# Designing a nanobody against a DUF2283 protein

The target is a DUF2283 domain-containing protein from an Actinomycetes bacterium, or possibly one domain of it.

Target sequence: MSTFTLEPELGVAYFKFSESKIDRTVELNPDLNIDLDADGKPVGIEFLRSSPTVPFDRLRDEFAFKLSELDLIRRVLPTI

The binding site spans strands bearing T5, E7, V12, Y14, D35 and E46, a helical stretch with E9 and L10, and loops that include P30 and L48. The binder is a nanobody, numbered sequentially along its chain.

Starting nanobody: QVQLVESGGGVVQPGRSLRLSCAASGSISSFLVIGWYRQAPGKQRELVASINQPGDRINYADSVKGRFTISRDNSKNTMYLQMNSLKPEDTAVYYCYALDRRLFRSGNRPESDYWGQGTQVTVSS

The two are predicted to dock like this:
Amino acid sequence: MSTFTLEPELGVAYFKFSESKIDRTVELNPDLNIDLDADGKPVGIEFLRSSPTVPFDRLRDEFAFKLSELDLIRRVLPTI
Amino acid sequence: QVQLVESGGGVVQPGRSLRLSCAASGSISSFLVIGWYRQAPGKQRELVASINQPGDRINYADSVKGRFTISRDNSKNTMYLQMNSLKPEDTAVYYCYALDRRLFRSGNRPESDYWGQGTQVTVSS
Repeated sequence: MSTFTLEPELGVAYFKFSESKIDRTVELNPDLNIDLDADGKPVGIEFLRSSPTVPFDRLRDEFAFKLSELDLIRRVLPTI
Repeated sequence: QVQLVESGGGVVQPGRSLRLSCAASGSISSFLVIGWYRQAPGKQRELVASINQPGDRINYADSVKGRFTISRDNSKNTMYLQMNSLKPEDTAVYYCYALDRRLFRSGNRPESDYWGQGTQVTVSS
């Protein structure tokens, strides 16, 4: 079950896509980190500032985000 | 369980300085964000300053920019708020605040906030 946690005053948010244990975290850019499980599949995205730059092509191509997950990110992005 | 303890509050005249300290019982490098909030009588609690875990993002309320400086010393598990050029409108209870990174990532939002007990700062002529 996907969940979205937002703290707008502090400029941080987390989108959780999986209950899998986080195996490693990759800094994609200064605005966000990607949490991955042991199989390299996305567990969540950690947003580190308001109005983050989100490279959707890289999420799809390098981190195997599903189209449904990308759509969810697009829907919440304006609230960050 | 993390405990946050503020110190350094007091009564000062306008234009003077105070330095607030916040000591943490755990490692402050494990927090996603740490900072200071304040609450004046009859007003809502407001963010004063925050600093993220890497230390490369610092936020200040517009009303304190250029006068207040947040900093931290990871070796002492302590963060600081240097308050210069104090004004009567800075009078408030100041609270140390921390956001737990692991609990925030798990969606335990109410459980991920840690608050100190507060320290009173009064700026009055």

All structures and binding outcomes here come from computation, not measurement. Each round mutates the best design so far and is compared with it.

## CDR3 and the target's strands

Round 1. The binder's R102, in CDR3, makes no steady contact with the target. True or false: R102D would favor binding?

Result: True, as predicted, and R102D is carried forward. D102 makes no steady contact either, so the contacts leave the gain unexplained.

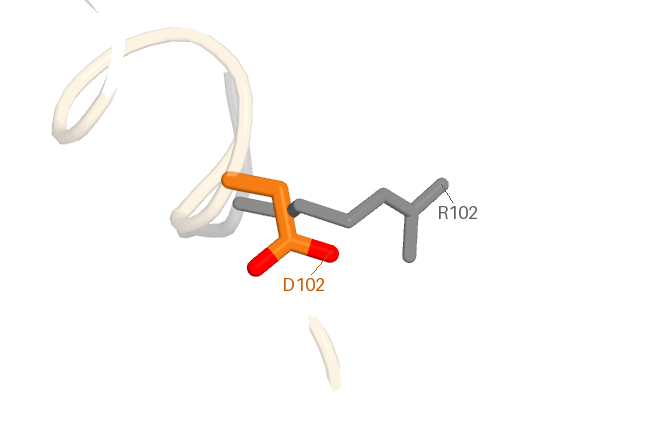
R102D, with no target residue near enough to draw; close-ups show the old side chain in gray, the new in orange and target residues in blue. Throughout, dashed lines are the polar contacts of just the one model drawn; the text counts only contacts that most of the models share.

Round 2. The binder's L99 only grazes the target's L10 and V12. Does L99F enhance binding?

Result: No, predicted binding falls sharply, and L99 stays. The variant cannot be placed on the target with confidence, perhaps because there is no room for a ring here.

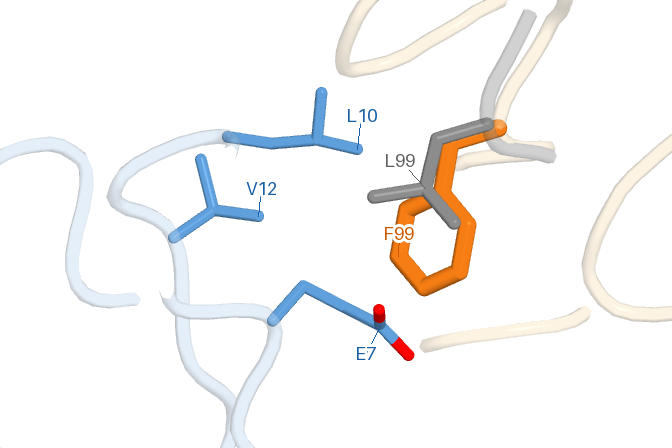
L99F beside the target's E7, L10 and V12.

Round 3. The binder's F104 rests against the target's T5, E7, V12, A13 and Y14. If we swap in F104Q, does the binder hold on any differently?

Result: Yes, its modelled hold weakens, so F104 stays. Glutamine reaches only T5 and Y14, and the binder's L32 loses touch with the target's E46. A flexible polar chain probably covers this patch less well than a flat, nonpolar ring.

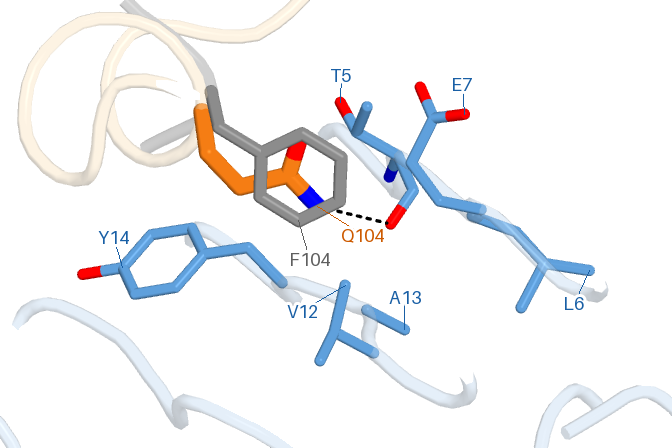
F104Q with the target's T5, L6, E7, V12, A13 and Y14.

Round 4. The binder's R105 lies against the target's Y14 and I22, hydrogen-bonds to T25 and forms a salt bridge with D35. The binder's P110 has no steady contact. True or false: R105L with P110D would favor binding?

Result: False; the pair is predicted to disfavor it and is dropped. L105 keeps only Y14, and D110 finds no partner. The binder's R101 picks up D35, while its R57 loses a salt bridge to the target's D31. Losing R105's polar bonds is a plausible cause, but this round cannot separate the two mutations.

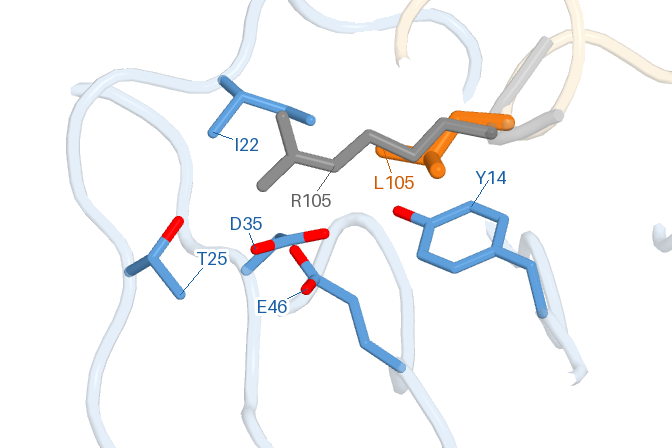
R105L with the target's Y14, I22, T25, D35 and E46.

## CDR2 and the edges of the site

Round 5. The binder's N59 just brushes the target's L10. Does N59W enhance binding?

Result: No, computed binding is about the same, and N59 stays. Tryptophan makes no steady contact, so its extra surface apparently goes unused.

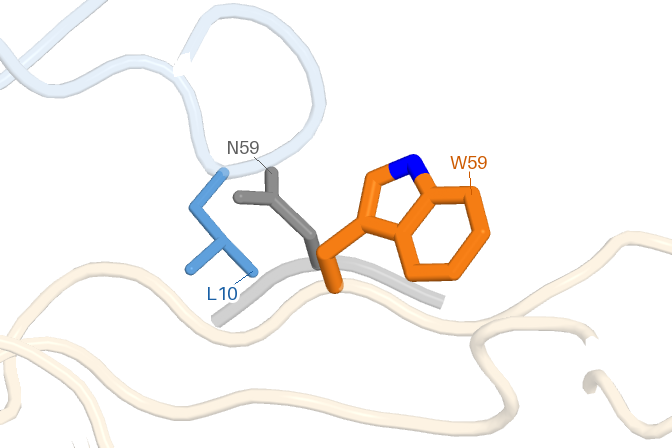
N59W near the target's L10.

Round 6. The binder's N52 has no steady partner on the target. Does swapping in N52L change the binder's hold?

Result: Yes, it is predicted to hold on far better, and N52L joins R102D. L52 and the binder's P54 now both pack against the target's L48, likely forming a small hydrophobic cluster. The binder's R57 also moves away from the target's like-charged R49, which may help, though the L32 contact with E46 is lost.

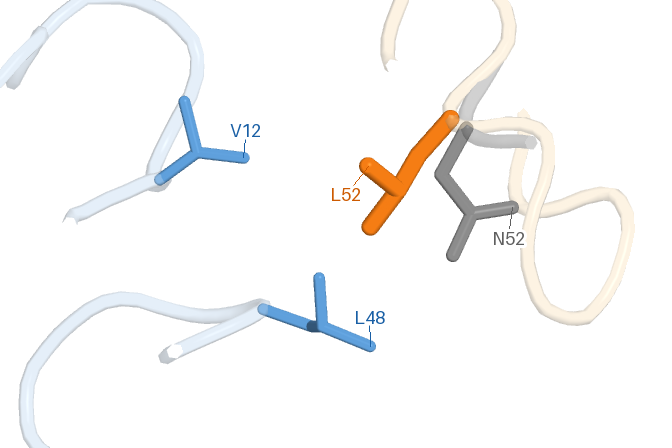
N52L with the target's V12 and L48.

## CDR3 and its surroundings

Round 7. In CDR3, Y97 leans on the target's L10, and F104 covers T5, L6, E7, V12, A13 and Y14. True or false: Y97F with F104Y would favor binding?

Result: False; predicted binding is far worse, and neither is kept. F97 still meets L10. Y104 loses L6 but hydrogen-bonds to the backbone of T5 and V12. Burying its hydroxyl may cost more than those bonds repay, or the hydroxyl removed from position 97 may matter.

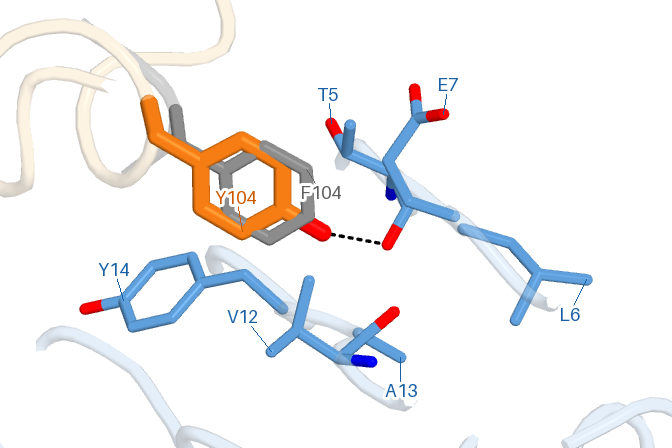
F104Y with the target's T5, L6, E7, V12, A13 and Y14.

Round 8. The binder's R105 still engages the target's Y14, I22, T25 and D35. Does R105L alone enhance binding?

Result: No, it greatly reduces modelled binding, so R105 stays. Leucine retains only Y14, and the binder's F104 slips off L6. Although R101 again takes up D35, it evidently cannot replace a side chain that supplies packing, a hydrogen bond and charge together.

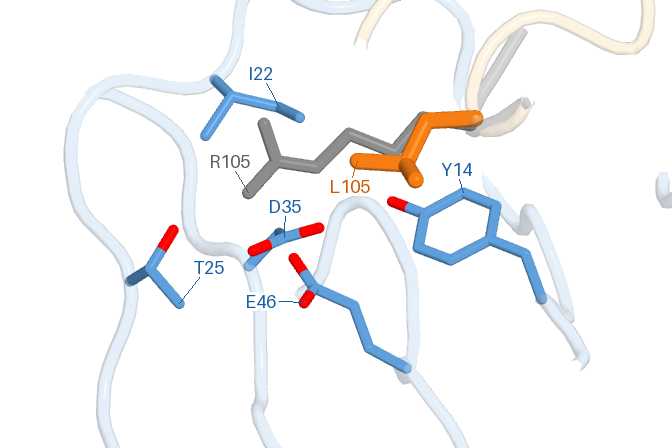
R105L with the target's Y14, I22, T25, D35 and E46.

Round 9. The binder's F31, in CDR1, has no steady contact, and its S106, in CDR3, skims the target's K16. If we swap in F31L and S106G, does the hold change?

Result: Yes, the predicted hold improves, and both are carried forward. L31 still has no steady partner and G106 still skims K16, so contacts do not explain the gain. Glycine might ease the loop's shape, but neither mutation can be credited alone.

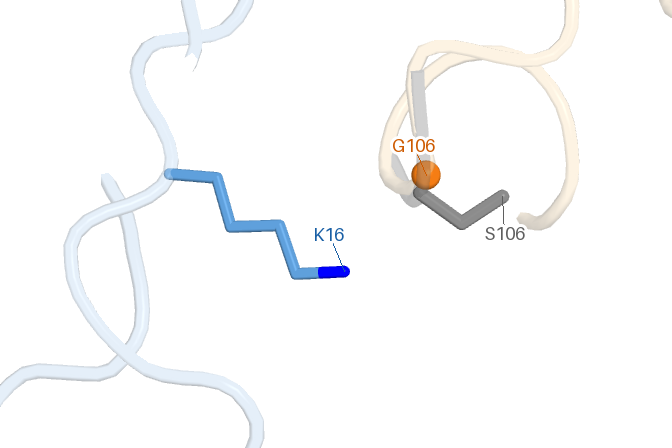
S106G near the target's K16.

Round 10. In this updated design, R105 has the same target partners: Y14, I22, T25 and D35. True or false: R105L would favor binding now?

Result: False; computed binding again drops steeply, and R105 stays. L105 touches only Y14, and the binder's framework Y37 loses its hydrogen bond to the target's E9. The repeat suggests that leucine cannot satisfy this partly polar, acidic spot.

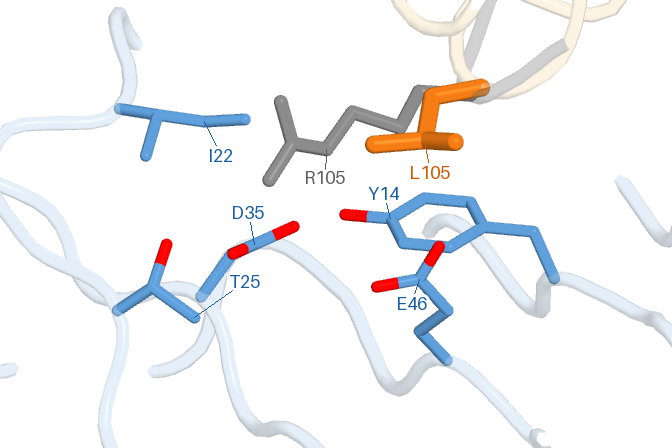
R105L in the updated design, with the target's Y14, I22, T25, D35 and E46.

Round 11. The binder's Y97 sits against the target's L10. Does Y97W enhance binding?

Result: No, it is expected to reduce binding, so Y97 stays. Tryptophan keeps L10, and the binder's L99 and F104 gain contacts with the target's E7 and T5, but the bond from Y37 to E9 disappears. The larger ring may nudge its neighbors out of place.

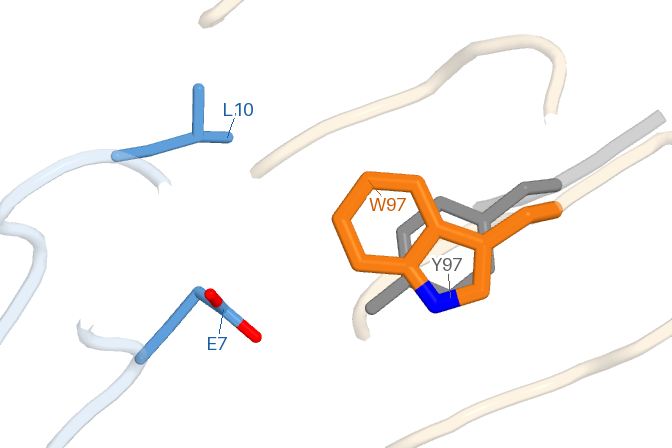
Y97W with the target's E7 and L10.

Round 12. The binder's R101 forms a salt bridge with the target's E46. Does swapping in R101K alter the hold?

Result: Yes, the modelled hold is far weaker, and R101 stays. Lysine keeps the positive charge yet hardly reaches E46. Arginine's longer reach and broad, two-pronged tip are probably what make this bridge possible.

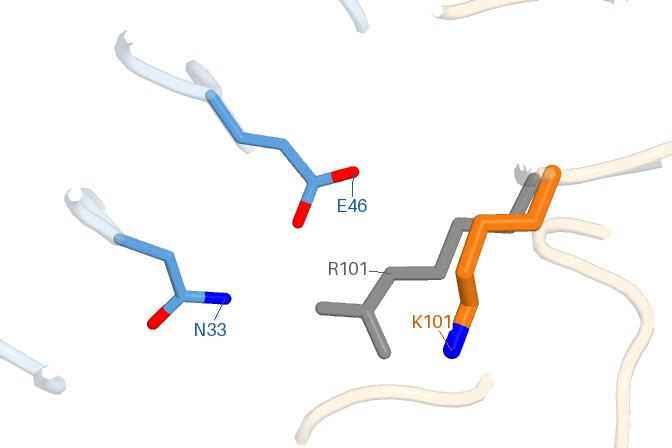
R101K with the target's N33 and E46.

## Around the target's V12

Round 13. The binder's L32, in CDR1, packs against the target's V12. Its R57, in CDR2, hydrogen-bonds to the backbone of P30 and L48 and pairs with D31. True or false: L32Y with R57Q would favor binding?

Result: False; a large loss is predicted, and both are dropped. Y32 adds contacts with E46 and L48, while Q57 gives up all of arginine's bonds and merely grazes L48. The binder's P54 and R105 also lose L48 and I22, respectively. Crowding at 32, lost bonds at 57, or both could be responsible.

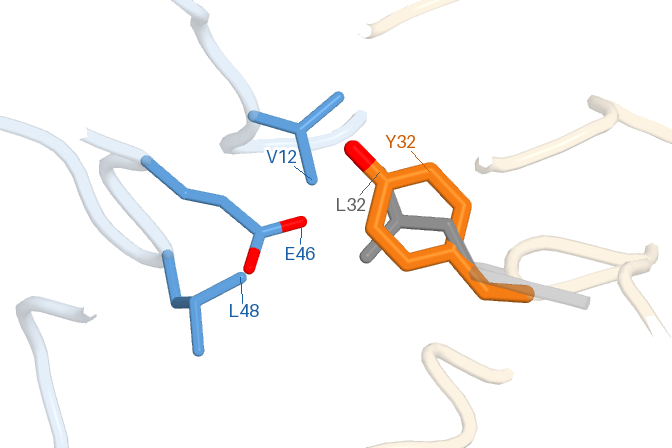
L32Y with the target's V12, E46 and L48.

Round 14. The binder's F104 spans the target's T5 to E7 and V12 to Y14. Does F104V enhance binding?

Result: No, predicted binding is much poorer, so F104 stays. Valine touches only Y14, and the binder's Y37 and R109 lose their contacts with E9 and T5. Being nonpolar seems insufficient without the size to fill the patch.

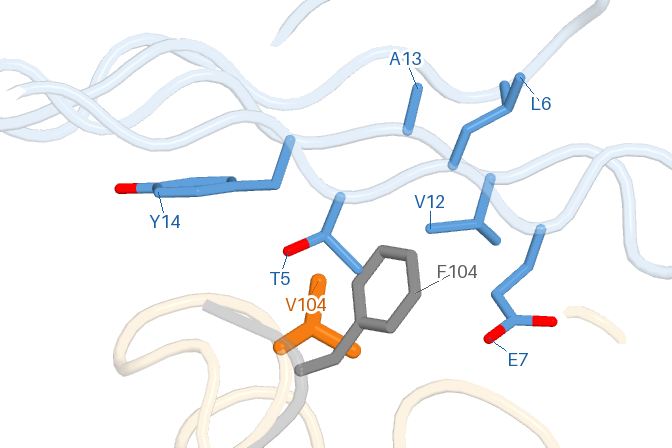
F104V with the target's T5, L6, E7, V12, A13 and Y14.

Round 15. The binder's L32 contacts just the target's V12. If we swap in L32F, does the binder hold on differently?

Result: Yes, its computed hold weakens greatly, and L32 stays. Like tyrosine, phenylalanine adds E46 and L48, while the binder's R57 ends up near the target's positive R49. A ring here probably distorts the fit despite touching more.

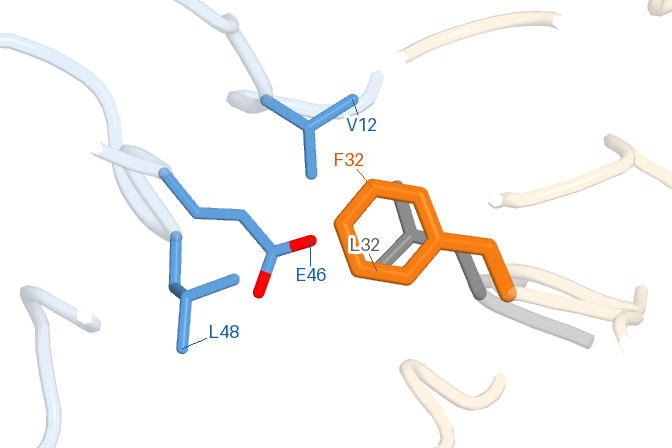
L32F with the target's V12, E46 and L48.

Round 16. The binder's F104 covers the strand patch around the target's V12, and G106 lightly touches K16. True or false: F104M with G106D would favor binding?

Result: False; the pair is predicted to disfavor it and is not kept. D106 gains a salt bridge with K16, but M104 reaches only T5, V12 and A13. The binder's R109 loses T5 and its salt bridge with E7, and its D113 comes near that same acidic E7. These costs likely outweigh the new bridge, though the two mutations' shares are unknown.

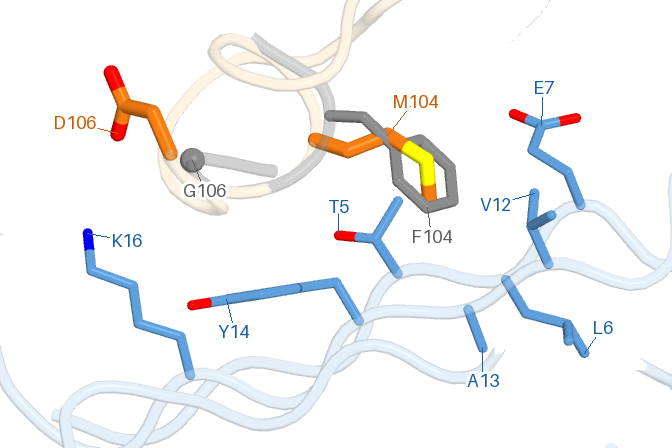
F104M and G106D with the target's T5, L6, E7, V12, A13, Y14 and K16.

## What the target wants

The best design overall comes from round 9 and carries F31L, N52L, R102D and S106G. It is predicted to bind far better than the starting nanobody, with a confidently modelled interface.

Final nanobody: QVQLVESGGGVVQPGRSLRLSCAASGSISSLLVIGWYRQAPGKQRELVASILQPGDRINYADSVKGRFTISRDNSKNTMYLQMNSLKPEDTAVYYCYALDRDLFRGGNRPESDYWGQGTQVTVSS

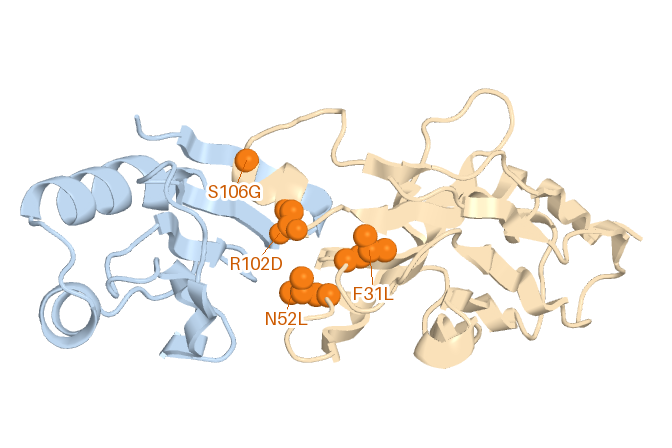
The final complex, with the target in pale blue, the binder in pale orange and side chains that differ from the start as orange spheres.

The predictions favor phenylalanine at binder position 104, covering the target's strands around V12 and Y14. They favor arginine at 101 for the target's E46, and at 105 for Y14, I22, T25 and D35. The binder's R57 and R109 add salt bridges to D31 and E7, though neither is mutated alone.

Leucine is favored at binder position 52, against the target's L48, and at 32, against V12. The target's E9 and L10 are cradled by the binder's V33, Y37, L47 and Y97. Aspartate at 102, and L31 together with G106, are also favored, for reasons the contacts do not reveal.

The predictions argue against rings at 32 or 99, tryptophan at 97, smaller or polar replacements at 104, lysine at 101 and leucine at 105. On this target, extra contacts alone do not reliably improve predicted binding.